Q: What chemical problem does this site on the Haloferacaceae KEOPS complex Pcc1-like subunit pose?

A: It mixes nonpolar side chains with many acidic ones around a strand edge. A binder must replace the water there, satisfying backbone groups and covering greasy surface without stranding charges. All structures and binding changes here are computed predictions, not observations.

Q: The target sequence is: MRDLDTTLSAIRLGHEASLIVKPPNRPDDRDDVEAVLVRAAPPYEFDDGEQTYRVVEDESGTGFRVLASRDVADPVRVLGELRAVVDMSA

The starting minibinder is: MSQLERDARLIREAADKKLRKARELAGRERFTVESEVELKDGRLRIELSGRNTPDGPVITRIRLRYRNRGEGDDVEKFARYMKVLFEWRRENQ

Computed backbone of the complex, before any changes:
């Protein structure tokens, strides 16, 4: 019942969520999955008071990537592939 | 005491220690503090970031990285660990 798109669509404004992300490949990094706690600003956007995060589909259409930026004017950085979203306010 | 309860206590203790360290940096507008916690299933790195305010430090970012226990689905573990820290932060704002 909880796939990524369903969860992303259902999260309400102001709910806190954990984004579980696989960063881009690094040599010798074996357990490189990361999680960040964020606040939802639907649709598909989140922030943690320092950065804004946006969830977008991969080019292949089979998954999602998380993009981050510190400011509207700052370069967007790819945080990684989204592995899970957990609604912490549910 | 279950393994989950032991892990949660270790995580809370590490966060408490780092929050005290962040208070020692009160002259700075922003802070980032890190801790590593040895859990039964691996090593958890906890990063807490935030701002110093007149009412004390406010945690604005929690980032977790799990290391070095071999293969496995980490999603359930991260959800549990983040929930511990989420509840801890609410108690310590």
């Amino acid at each position: 019942m909880r796939d990524l798109d369903t969860t992303l669509s259902a999260i309400r404004l102001g709910h806190e969520a954990s984004l579980i992300v696989k960063p881009p490949n690094r040599p010798d990094d074996r357990d490189d999955v990361e999680a960040v706690l964020v606040r939802a600003a639907p649709p598909y956007e989140f922030d943690d008071g320092e950065q804004t995060y946006r969830v977008v589909e991969d080019e292949s259409g089979t998954g999602f990537r998380v993009l981050a930026s510190r400011d509207v004017a700052d370069p967007v950085r790819v945080l990684g592939e989204l592995r899970a979203v957990v609604d912490m306010s549910a | 005491m279950s393994q989950l309860e032991r892990d949660a206590r270790l995580i809370r203790e590490a966060a408490d220690k780092k929050l005290r360290k962040a208070r020692e940096l009160a002259g700075r507008e922003r802070f980032t503090v890190e801790s590593e916690v040895e859990l039964k299933d691996g090593r958890l790195r906890i990063e807490l970031s935030g701002r110093n305010t007149p009412d004390g430090p406010v945690i604005t970012r929690i980032r977790l990285r799990y290391r070095n226990r071999g293969e496995g689905d980490d999603v359930e573990k991260f959800a549990r660990y983040m929930k511990v820290l989420f509840e801890w932060r609410r108690e310590n704002q």

Binder M82, on helix 2, rests against target S18, A35, V36 and L37. What does M82S do?

A: Predicted binding stays about level, so the start remains the best design so far. Serine gives up the packing but hydrogen-bonds to target S18, which may offset the loss.

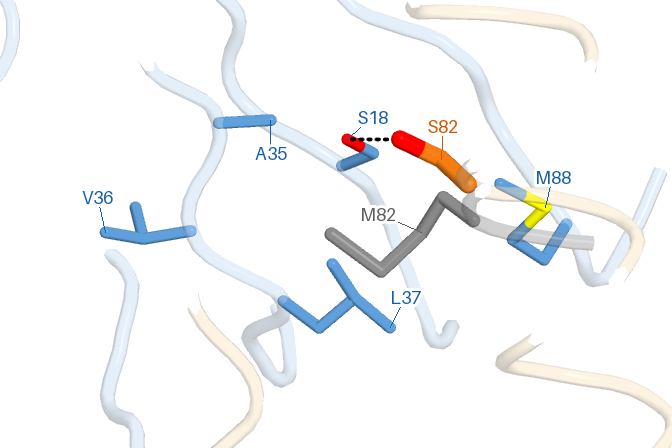
M82S, with the old side chain gray, the new one orange, and target S18, A35, V36, L37 and M88 blue. These views use one predicted model apiece and draw its polar contacts as dashes; the description keeps to bonds found in a majority of the models.

Q: Binder Y66, on strand 3, only grazes target D31 and V33. What about Y66F?

A: The mutant is a comparable predicted binder and is set aside. F66 makes a backbone hydrogen bond with target V33, and the hydroxyl appears dispensable.

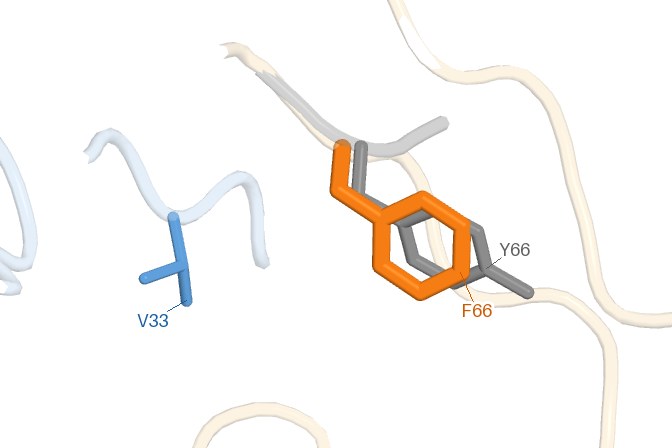
Y66F beside target V33.

Q: On helix 2, binder F86 lies against target E16, L37 and M88. How does F86Y fare?

A: It is neither a better nor a poorer predicted binder, so F86 stays. Tyrosine keeps that packing and adds a hydrogen bond to target E16, perhaps only repaying the cost of taking those groups from water.

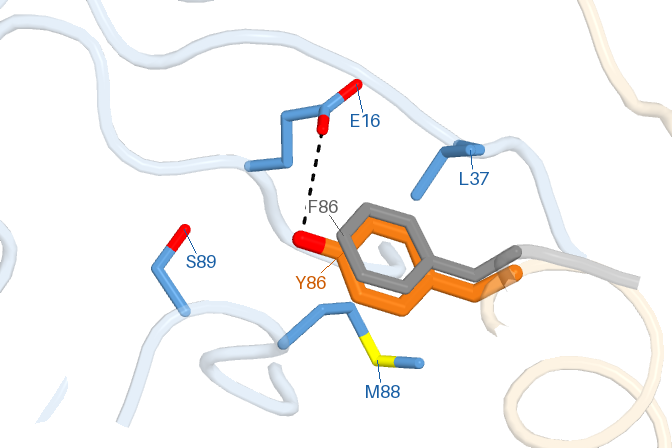
F86Y with target E16, L37, M88 and S89.

Q: What if M82A shortens the binder methionine that touches target S18 and A35 through L37?

A: That gives a poorer predicted binder, and methionine is kept. Alanine scarcely reaches target S18. It probably suffers from losing the packing without serine's compensating hydrogen bond.

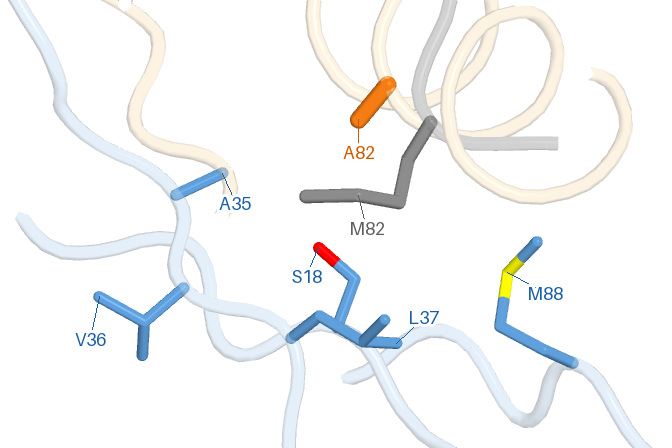
M82A with target S18, A35, V36, L37 and M88.

Q: Binder R65, on strand 3, touches and forms a salt bridge with target E34, but sits near positive target R26. And R65N?

A: The prediction hardly moves, and R65 stays. Asparagine still touches target E34; losing attraction and repulsion together may even out.

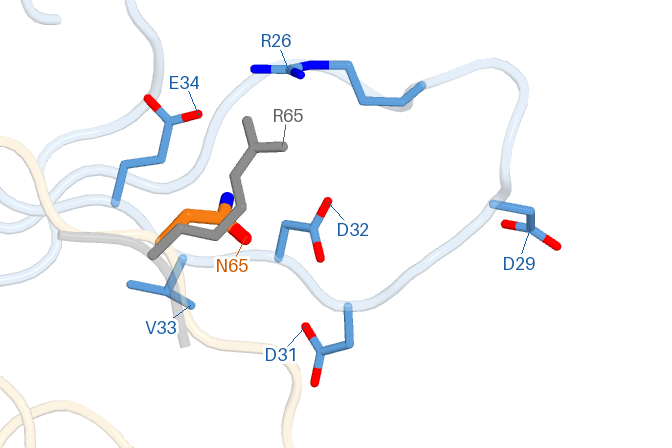
R65N near target R26, D29, D32 and E34.

Q: Binder R9, on helix 1, has no lasting target contact. What comes of R9E?

A: An equivalent predicted binder, which is not kept. Glutamate makes no steady contact either, so the reversed charge is probably too remote to matter.

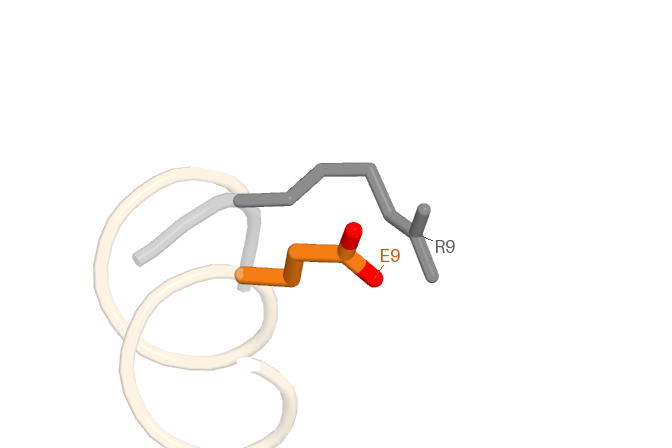
R9E, with no target residue close enough to show.

Q: Binder N68, on strand 3, brushes target D31. Does N68H change anything?

A: Predicted binding is much the same, and N68 remains. Histidine also just brushes target D31. Elsewhere, binder R30 gains a salt bridge to target E50, without evident benefit.

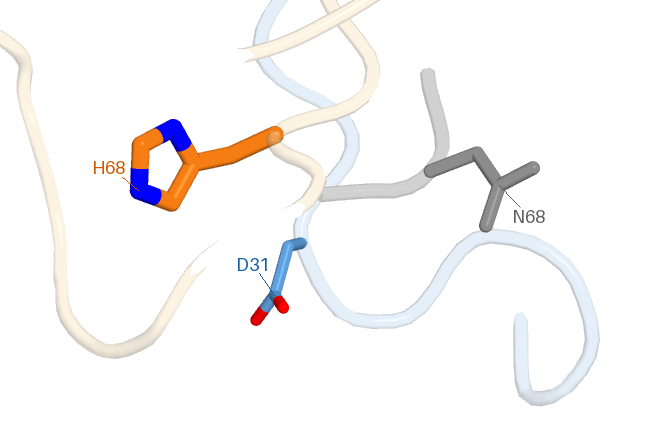
N68H near target D31, with the old binder laid onto the new pose.

Q: Back at binder R65, paired with target E34 and near target R26, what does R65H do?

A: It yields a similar predicted binder and is passed over. Like asparagine, histidine lies against target E34 without either charge interaction, suggesting the salt bridge is optional in this setting.

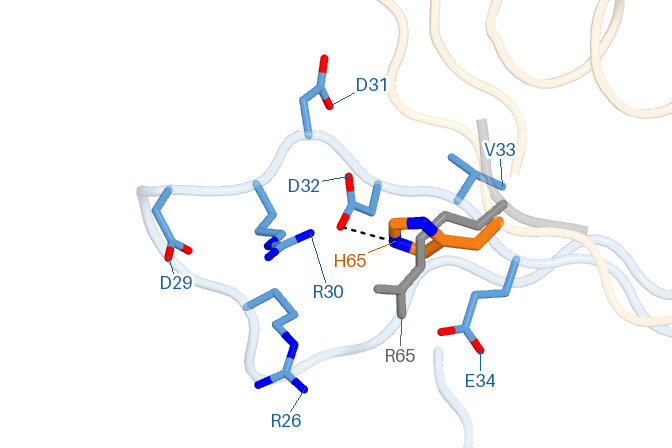
R65H among target R26, D29, D32 and E34.

Q: N68E puts an acid where the binder's asparagine skims target D31. What follows?

A: No real change in predicted binding, so it is dropped. Glutamate holds no steady target contact, and this position seems peripheral.

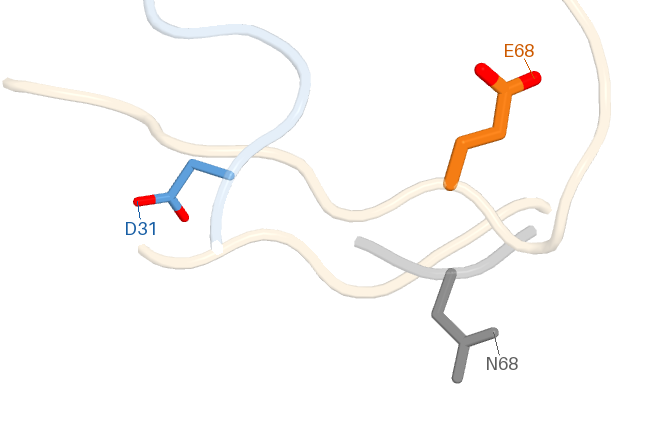
N68E beside target D31.

Q: Binder R63, on strand 3, makes a salt bridge to target E34 and leans on target V36. How about R63K?

A: As a predicted binder it is on a par with the start, which stays. Lysine keeps the salt bridge and packs against target E34 instead of V36, apparently an even exchange.

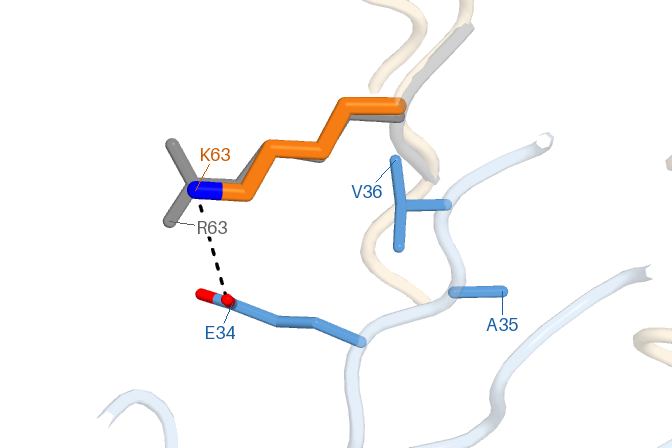
R63K with target E34, A35 and V36.

Q: Binder G70 is in a loop, with no stable target contact. What does G70R bring?

A: Predicted binding holds steady, and glycine is retained. Arginine finds no regular partner, so merely adding positive charge seems insufficient, even against an acidic target.

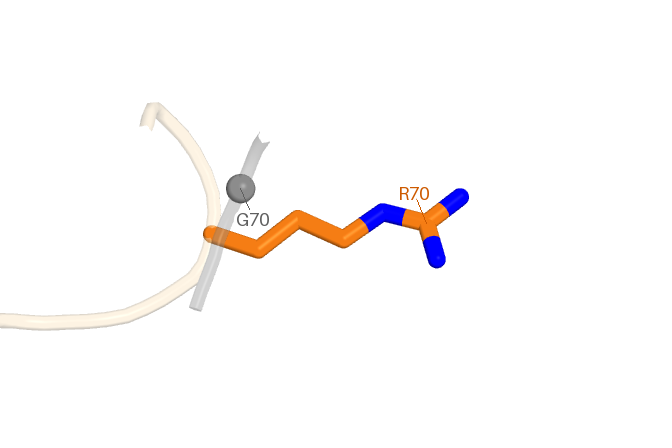
G70R, with no target residue within drawing range.

Q: R63E reverses the charge of the binder residue that meets target E34 and V36. What is the result?

A: The mutant is about as good a predicted binder, and is not adopted. Glutamate still lies on target V36, but now faces the like charge of target E34. That salt bridge evidently contributes little, perhaps because water screens it.

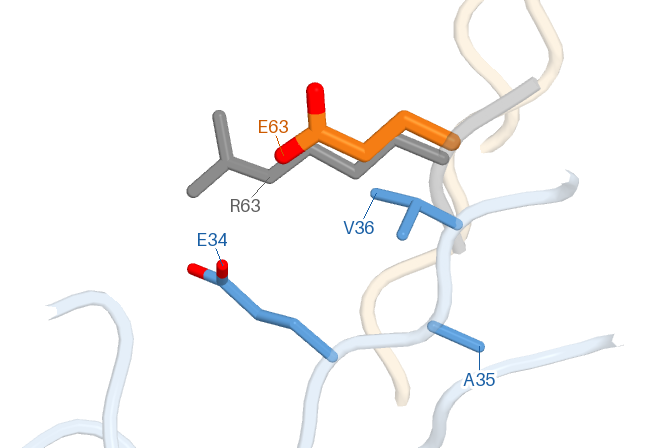
R63E with target E34, A35 and V36.

Q: Binder S49, on strand 2, lacks a consistent target contact. And S49T?

A: It makes little predicted difference, so serine stays. Threonine just reaches target E50, probably too lightly to count. The salt bridge from binder R30 to target E50 appears here too.

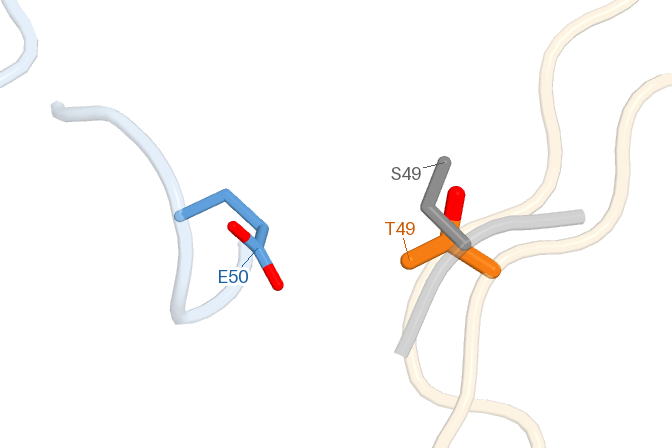
S49T beside target E50.

Q: Binder R69, another loop residue, has no settled target contact. What happens with R69M?

A: The prediction is essentially unchanged, leaving the start as the best design so far. Methionine also stays unengaged, presumably with no nonpolar surface to cover.

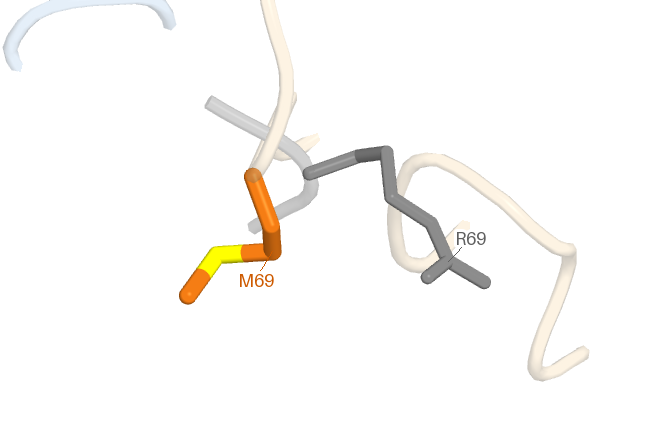
R69M, with no target residue near enough to draw.

Q: Binder K83, on helix 2, rests on target M88. How does K83R compare?

A: It is a better predicted binder and becomes the best design so far. Arginine preserves the packing and adds a hydrogen bond to the backbone of target M88. Its longer reach and broad guanidinium group likely allow both at once.

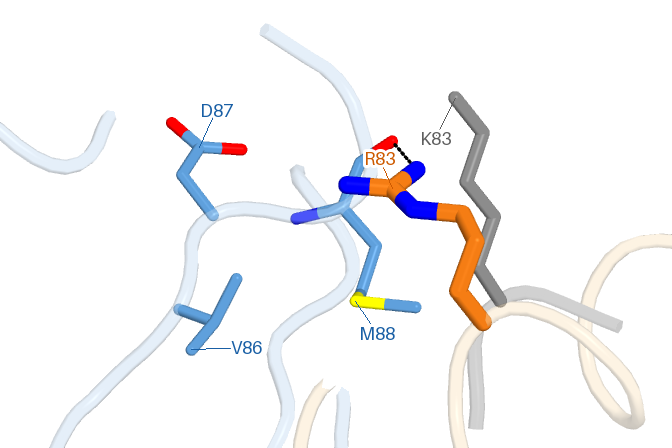
K83R with target V86, D87 and M88.

Q: With K83R carried forward, what does F78L do? Binder F78, on helix 2, contacts target I20, V33, E34 and A35.

A: This mutant is a far better predicted binder, and the substitution is kept. Leucine still meets target V33, E34 and A35, though not I20. Binder Y66 now packs against target V33 and binder R65 gains salt bridges to target D29 and D32, while binder M82 loses its packing on target S18. The smaller side chain may let the binder settle more closely along the target's strand and adjoining acidic loop.

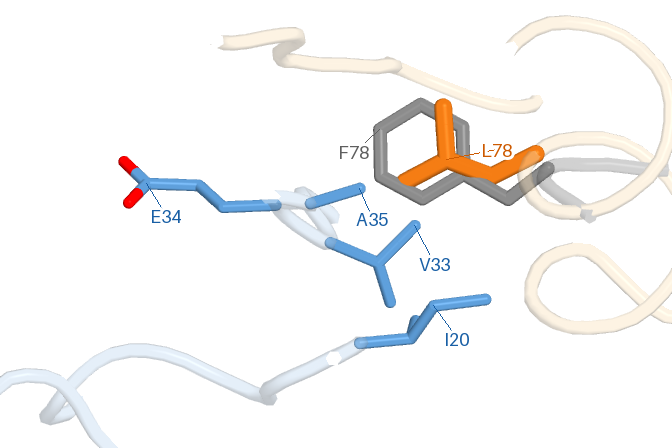
F78L with target I20, V33, E34 and A35.

Q: Which design ranks highest overall?

A: The one carrying K83R and F78L, a far better predicted binder than the start, with a confidently modelled interface. Its sequence is: MSQLERDARLIREAADKKLRKARELAGRERFTVESEVELKDGRLRIELSGRNTPDGPVITRIRLRYRNRGEGDDVEKLARYMRVLFEWRRENQ

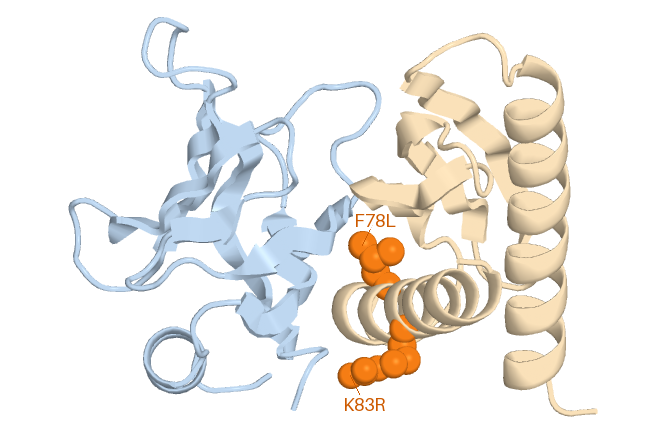
The whole final complex, target pale blue and binder pale orange, with the side chains from F78L and K83R as orange spheres.

Q: What does this target want from a binder?

A: The predictions favor a paired strand backed by a well-fitted helix. Binder I62, L64 and Y66 form backbone hydrogen bonds with target L37, A35 and V33, respectively. On the binder's helix, they favor leucine over phenylalanine at 78, arginine at 83 to reach the backbone of target M88, and methionine at 82 for packing, although hydrogen-bonding serine does about as well in the starting design. Either phenylalanine or tyrosine serves at 86.

Around that core, binder R30, R61, R65, R67 and R89 pair with target acids, though the salt bridges from binder 63 and 65 to target E34 look expendable in the starting design. The predictions argue against aromatic bulk at binder 78 and against trimming 82 to alanine, and they show no reward for the changes at positions that scarcely reach the target.